# Recognition of ClpS by an antibody Fv

The target was the ATP-dependent Clp protease adapter protein ClpS: MPQNKKSQKSDSGMGVDLLDKEKSKNKIQKPSKYQVIYYNDDFTPMDLVTISLCHFFHHSVEKATKITLDIHEKEKGIAGGPYSKEIADTKTLKVVQFFRRAGFPLLAKAEKVE

The starting Fv, with each chain numbered sequentially, was: VH: QVQLKESGPGLVAPSQSLSITCTVSGFSLTDHTVNWVRQPPGKGLEWLGMIDPGGDTDYNSALKSRLSISKDNSKSQVFLKMNSLHTDDTARYYCARVQRLGLGYWGQGTTLTVSS VL: DIQMTQSPASLSASVGETVTITCRASGNAGNFLAWYQQKQGKSPQLLVYYASRLADGVPSRFSGSGSGTQYSLKINSLQPEDFGSYYCQHQDFYTSTFGGGTKLEIK

The two are predicted to dock like this:
């Protein structure tokens, strides 16, 4: 994942620079990026996991199947991202509601990309 | 073995309220979503609403102002209430449990007649 | 809410024939489309979920298909026990809508 490269610099030019050296040390701080993680469990059917990945994250069946297998084998997997925090939180909420209303305990979380 | 059974008053006068109970067995209401569906005599199925494991509900938008769904997890019961009954509310009322992405388990239904 | 227009409203067919029942959604249903069979005097039974997946125990002569706004239930080699009514249902796990139903009569 790309790292945020811009940060606000605290040095506001209290030194001596009057022109080019007066460049604001305040960089535009890029918003943190988030990804949605699915966690494996012993109850949620793999086909339902694949369906949810196609629906909420717009993956092809092929990619969704690969992610589903990764979750099963590695106990978790990236369902989608990077997103803004707001988008990741919304997708996470909708995914969890989908599984709970389908009767399954699948855990999903919005996690910061570092 | 999953089972659902509806029970209700059978006959109710117009403008009164309906209360129907769905008693479930073979599963926990903390793990599964239950839906309510009705069927007027000789007509098709109409979805009324649902209650999920967390107790959150959603309703048919046309009936939402008159409907209330609640549950008691410890008694394995789901409740449907409908206010301001009309003769058009005469129907067989079902509760059904979600299985995957469909209503895989249904009660036998209970008939409500709204008549003066 | 997405509305479901189911057709035909009634259908007569002979044993051994293939029949198709259709549902049209007023907007993209996202394949969240189920099919039910209801025999007279009985509760509905799930046949198909997610547009094309057969529920457990459903004979392979039943098949669902479609995407977007157009969905179909096909019954190959119709059997006498297939008599009854059929309903489609869309749900997005927030709201739900049934189609108007199809009454299938076996000649």
């Amino acid at each position: 994942m790309p790292q945020n490269k811009k940060s606000q610099k605290s040095d506001s030019g209290m030194g001596v620079d009057l022109l080019d050296k007066e460049k604001s040390k305040n960089k535009i701080q890029k918003p943190s990026k988030y990804q949605v993680i699915y966690y494996n469990d012993d109850f949620t059917p793999m086909d339902l996991v694949t369906i949810s990945l196609c629906h909420f994250f717009h993956h092809s069946v092929e990619k969704a199947t690969k992610i589903t297998l990764d979750i099963h084998e590695k106990e978790k997997g990236i369902a989608g991202g990077p997103y803004s925090k707001e988008i990741a939180d919304t997708k996470t909420l909708k995914v969890v509601q989908f599984f709970r209303r389908a009767g399954f305990p699948l855990l999903a979380k919005a996690e910061k990309v570092e | 073995q999953v089972q659902l059974k509806e029970s209700g008053p059978g006959l109710v006068a117009p403008s009164q309220s309906l209360s129907i109970t769905c008693t479930v067995s073979g599963f926990s209401l903390t793990d599964h979503t239950v839906n309510w569906v009705r069927q007027p005599p000789g007509k098709g199925l109409e979805w009324l609403g649902m209650i999920d494991p967390g107790g959150d509900t959603d309703y048919n938008s046309a009936l939402k102002s008159r409907l209330s769904i609640s549950k008691d997890n410890s008694k394995s019961q789901v409740f449907l209430k409908m206010n301001s009954l009309h003769t058009d509310d005469t129907a067989r009322y079902y509760c059904a449990r979600v299985q995957r992405l469909g209503l895989g388990y249904w009660g036998q239904g209970t008939t409500l007649t709204v008549s003066s | 809410d997405i509305q479901m227009t189911q057709s035909p409203a009634s259908l007569s067919a002979s044993v051994g024939e293939t029949v198709t029942i259709t549902c049209r959604a007023s907007g993209n249903a996202g394949n969240f489309l189920a099919w039910y069979q209801q025999k007279q005097g009985k509760s509905p039974q799930l046949l198909v979920y997610y547009a094309s997946r057969l529920a457990d125990g459903v004979p392979s002569r039943f098949s669902g298909s479609g995407s977007g706004t157009q969905y179909s239930l096909k019954i190959n080699s119709l059997q006498p026990e297939d008599f009854g009514s059929y309903y489609c249902q869309h749900q997005d796990f927030y709201t739900s809508t049934f189609g108007g139903g199809t009454k299938l009569e076996i000649k």

All structures and effects came from computed predictions of the complex, not from measurement.

## The light chain at Ile51 and the edge of CDR-H1

In round 1, light Y50F sent predicted binding sharply upward and became the current lead. Both rings packed against the target's Ile51, a nonpolar partner that may suit a side chain without a hydroxyl. Elsewhere, heavy Asp52 and Asp56 gained hydrogen bonds to the target's Gln97, while heavy Thr33 left the target's Arg101, so the gain need not have been purely local.

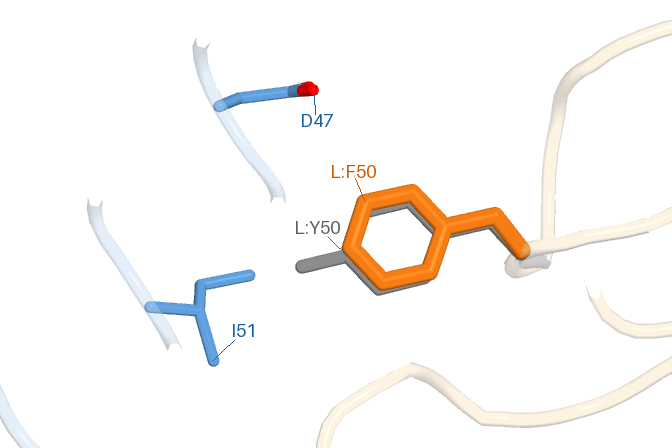
Light Y50F is shown with the target's Asp47 and Ile51, the old side chain in gray, the new in orange and target residues in blue. The close-ups each come from a single predicted structure, whose polar contacts are dashed; the text goes by what most predictions agree on, which may be fewer bonds.

Carrying heavy T30S, the round 2 binder was about unchanged in predicted binding, and the current lead stood. Neither residue at this CDR-H1 position touched the target steadily, and the missing methyl group seemed unimportant, although the pose shifted.

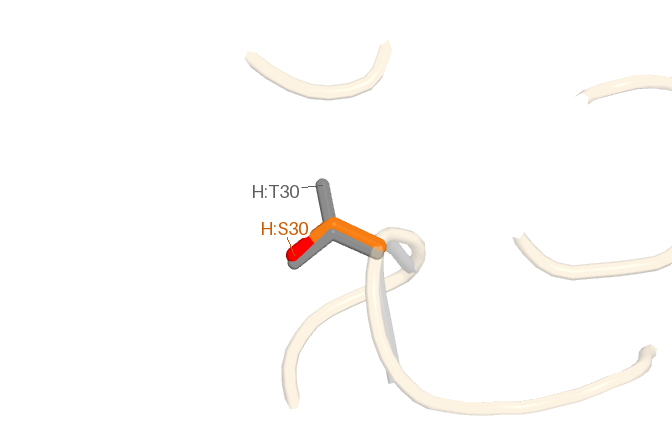
Heavy T30S is shown, with no target residue near enough to draw.

## CDR-H3 and the hydrophobic patch

Computationally, heavy L101P in round 3 bound far less favorably than the current lead. Leucine had packed against the target's Leu48, Ala102 and Phe104 and formed a backbone hydrogen bond with Ala102. Proline kept none of these contacts, probably because its ring reaches less far and constrains the loop.

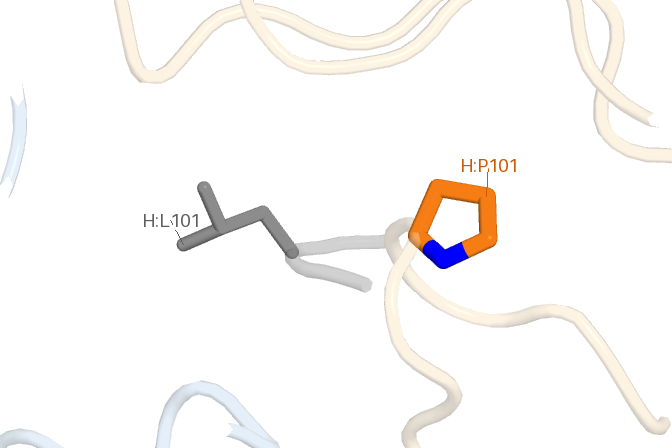
Heavy L101P is shown without any target residue in range.

The computed binding call for heavy T33S + V98D in round 4 was a large loss. Serine moved the hydrogen bond at position 33 from the backbone of the target's Arg100 to that of Arg101, and the heavy chain lost its two bonds to the target's Gln97. Aspartate, like valine, lay against the target's Ala102. A charge on that nonpolar surface may have been costly, but neither substitution was tested alone.

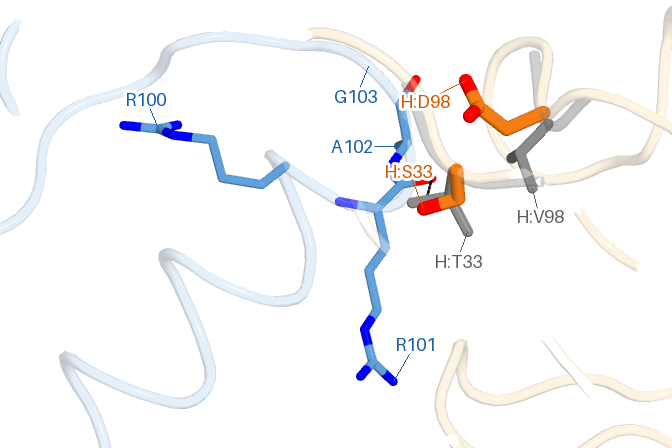
Heavy T33S + V98D is shown with the target's Arg100, Arg101, Ala102 and Gly103.

Round 5, heavy R100V + L101R, sent predicted binding steeply downward. Heavy Val100 still touched the target's Phe104, but both positions lost their backbone hydrogen bonds to the target's Ala102. Heavy Arg101 packed only against Ala102, giving up leucine's hold on Leu48 and Phe104. Charge probably suited this patch poorly, though the blame could not be divided.

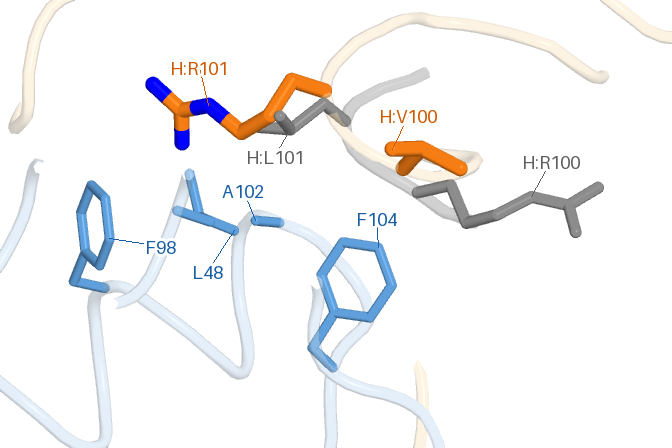
Heavy R100V + L101R is shown with the target's Leu48, Phe98, Ala102 and Phe104.

## The rim and the core

With heavy D31Y + light L54A, the round 6 binder improved in predicted binding and became the current lead. Heavy Asp31 had grazed the target's Arg100, and tyrosine brushed Gly103 as well, while light position 54 made no steady contact before or after. The pose shifted: heavy Thr33 returned to the target's Arg101, heavy Arg100 regained the target's Pro45, and heavy Asp52 and Asp56 released the target's Gln97. This reseating may have mattered, but neither substitution could be credited separately.

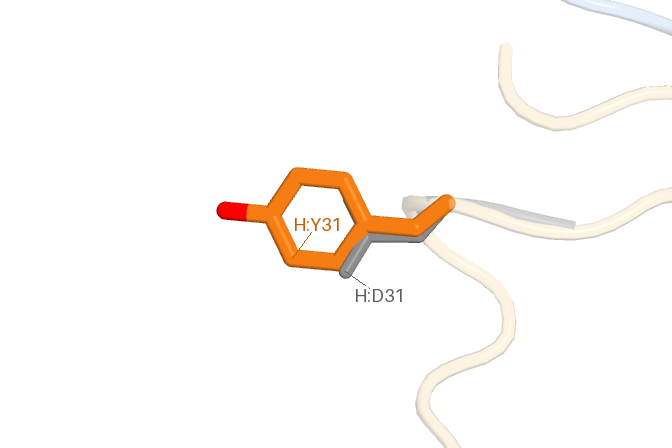
Heavy D31Y is shown, with no target residue close enough to appear.

In the model, heavy G54E in round 7 bound much less favorably than the current lead. Neither glycine nor glutamate at this CDR-H2 position touched the target steadily, so the contacts left the drop unexplained.

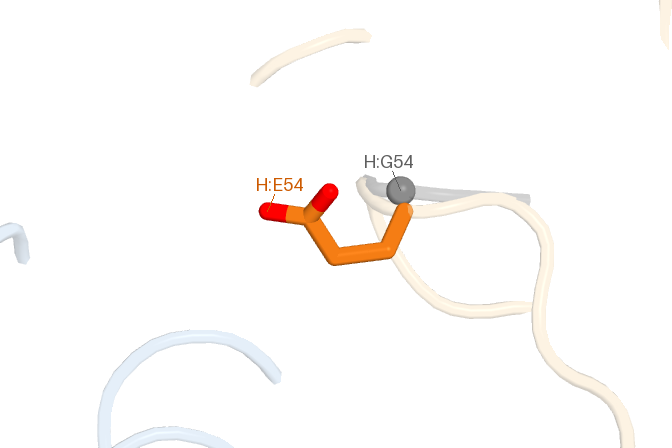
Heavy G54E is shown without any nearby target residue.

For heavy V98T + L101W in round 8, the predicted result was a large loss. Threonine, like valine, only skimmed the target's Arg101 and Ala102. Leucine had packed against the target's Leu48 and Phe98, whereas tryptophan met Phe98, Arg101 and Ala102 in a shifted pose. The indole may have been too bulky to settle against Leu48, although threonine could also have contributed.

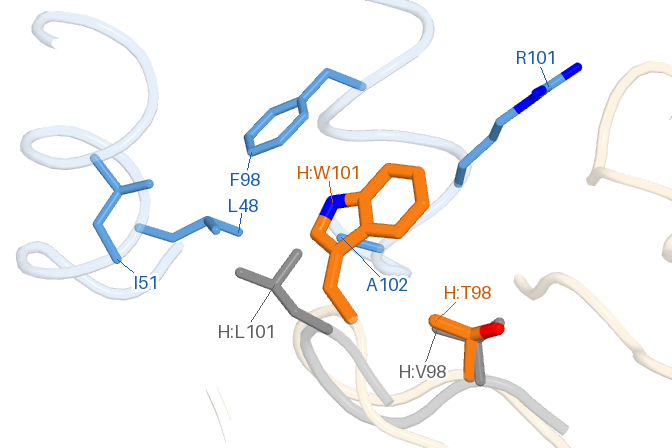
Heavy V98T + L101W is shown with the target's Leu48, Ile51, Phe98, Arg101 and Ala102.

## The loops around the target's arginines

Round 9, heavy G54D, moved predicted binding neither up nor down appreciably and was not kept. Aspartate formed a salt bridge with the target's Arg100, where glycine had made no steady contact. The position therefore tolerated both a side chain and a negative charge. The bridge may have offset a cost that glutamate, finding no partner, could not recover.

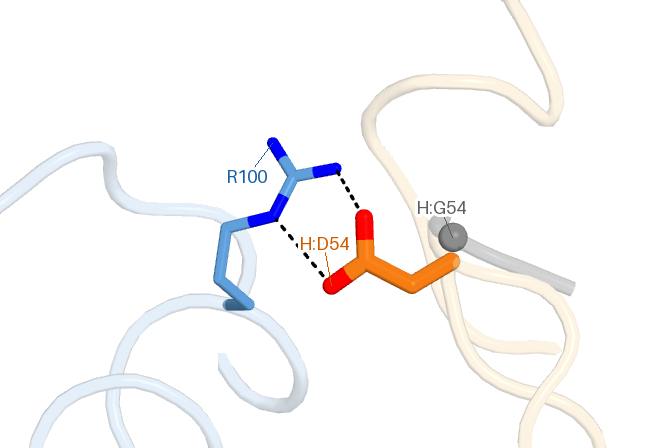
Heavy G54D is shown with the target's Arg100.

Carrying heavy D58E, the round 10 binder was predicted to bind better and became the current lead. Both acids formed a salt bridge with the target's Arg101, but glutamate also packed against it. The extra methylene apparently added contact while preserving the charge pair.

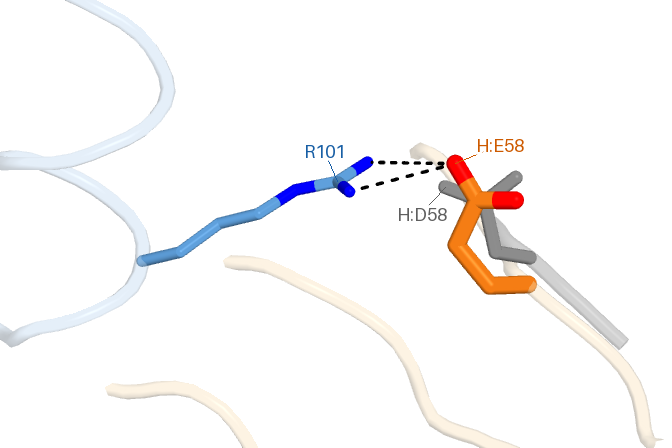
Heavy D58E is shown with the target's Arg101.

## The light chain along the target's helices

Computationally, light Y94D in round 11 bound comparably to the current lead and was set aside. Tyrosine in CDR-L3 had packed against and hydrogen-bonded to the target's Gln97. Aspartate instead formed salt bridges with the target's Lys94 and Arg101, seemingly an even exchange.

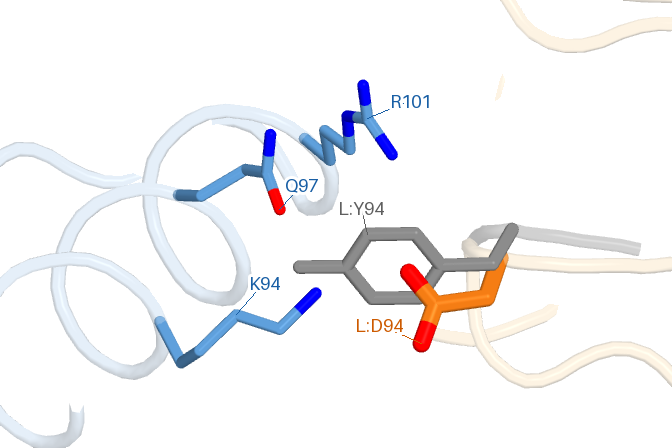
Light Y94D is shown with the target's Lys94, Gln97 and Arg101.

The computed call for light F32W in round 12 was no real change, so phenylalanine stayed. Tryptophan preserved the CDR-L1 packing against the target's His55 and Phe98 and also reached Ile51. The site appeared to accommodate a larger ring without rewarding it.

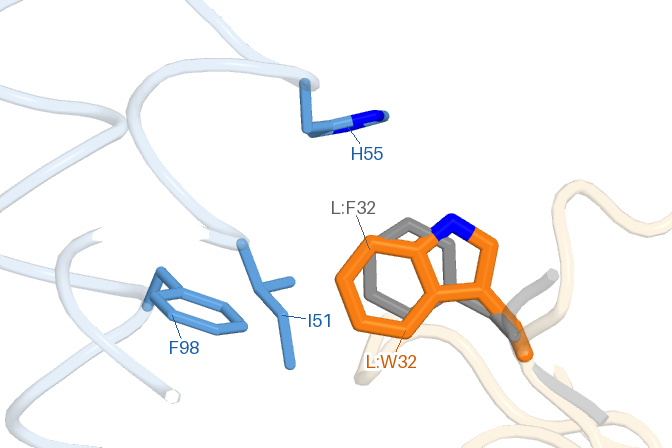
Light F32W is shown with the target's Ile51, His55 and Phe98.

## The heavy-chain loops

In round 13, heavy D56E + E58S sent predicted binding downward. Position 56 remained marginal, losing a faint contact with the target's Gln97. Serine at 58 only grazed the target's Arg101, forfeiting glutamate's packing and salt bridge. That was the likelier cause, though it was not isolated.

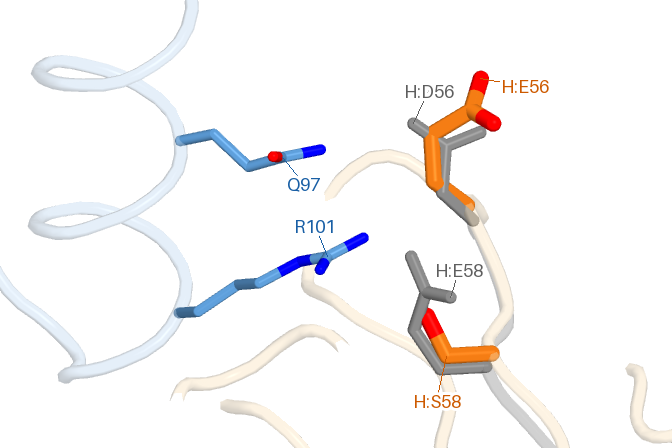
Heavy D56E + E58S is shown with the target's Gln97 and Arg101.

With heavy Y31D + light L33V, the round 14 binder was severely impaired in predicted binding. Aspartate lost tyrosine's faint contacts with the target's Arg100 and Gly103, and light position 33 made no steady contact in either form. Heavy Thr33 left the target's Arg101 and heavy Arg100 left the target's Pro45, undoing changes from round 6. This suggested a role for heavy Tyr31, but the light-chain substitution might also have disturbed the Fv.

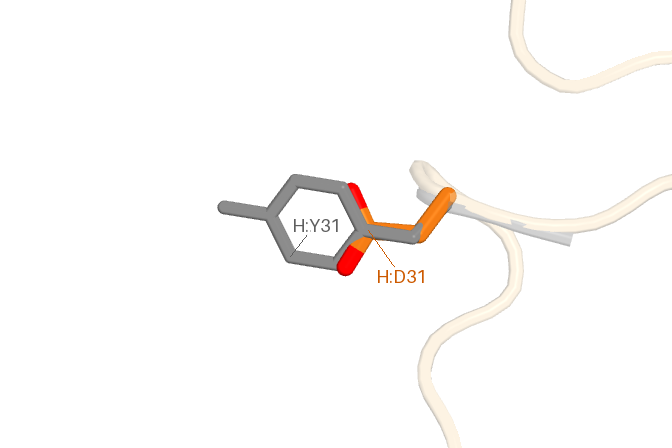
Heavy Y31D is shown, with no target residue in range.

In the model, heavy L101I in round 15 bound less favorably than the current lead. Leucine had packed against the target's Leu48, Ile51 and Phe98, whereas isoleucine held only Leu48. Since the two are isomers, the loss pointed to shape: branching nearer the backbone probably kept isoleucine from spanning the patch.

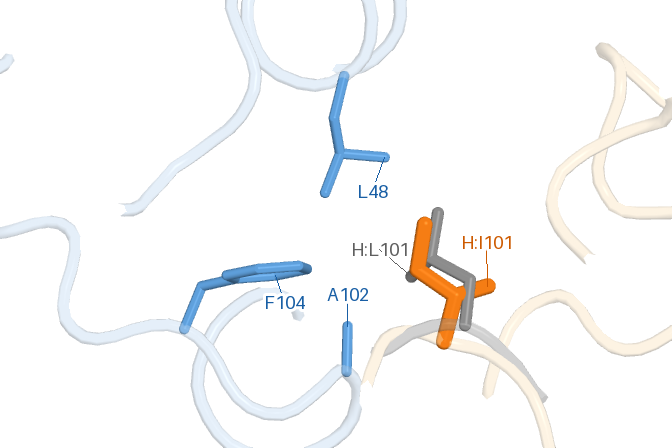
Heavy L101I is shown with the target's Leu48, Ala102 and Phe104.

## The interface as a whole

The best design combined heavy D31Y + D58E with light Y50F + L54A. It had a confidently modelled interface and was predicted to bind far better than the starting Fv.

Its sequence was: VH: QVQLKESGPGLVAPSQSLSITCTVSGFSLTYHTVNWVRQPPGKGLEWLGMIDPGGDTEYNSALKSRLSISKDNSKSQVFLKMNSLHTDDTARYYCARVQRLGLGYWGQGTTLTVSS VL: DIQMTQSPASLSASVGETVTITCRASGNAGNFLAWYQQKQGKSPQLLVYFASRAADGVPSRFSGSGSGTQYSLKINSLQPEDFGSYYCQHQDFYTSTFGGGTKLEIK

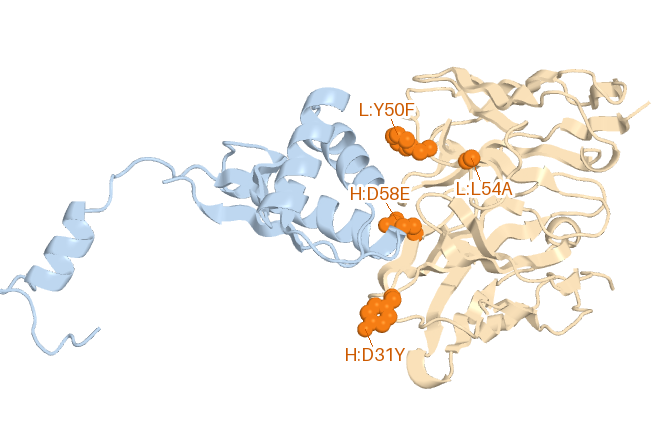
The final complex is shown with the target in pale blue, the binder in pale orange and the substituted side chains as orange spheres.

The predictions favored a close nonpolar fit to the target's Leu48, Ile51 and Phe98. Leucine at heavy 101 touched all three, and every variant replacing it fared worse. Aromatic residues flanked it: phenylalanine was preferred to tyrosine at light 50, phenylalanine and tryptophan served about equally at light 32, and light Phe93 covered the target's Phe98, Arg101 and Ala102.

The other focus was the target's Arg101, held by heavy Thr33, Met50, Asp52 and Glu58, with the longer acid favored at 58. Heavy Arg100 and light Arg53 paired with the target's Asp47. At the rim, heavy Tyr31 was favored in combination with light Ala54, while new salt bridges from heavy 54 or light 94 brought no net gain. The predictions argued against glutamate at heavy 54 and, less cleanly because the substitutions were paired, against polar residues at heavy 98 or removing the acid at heavy 58.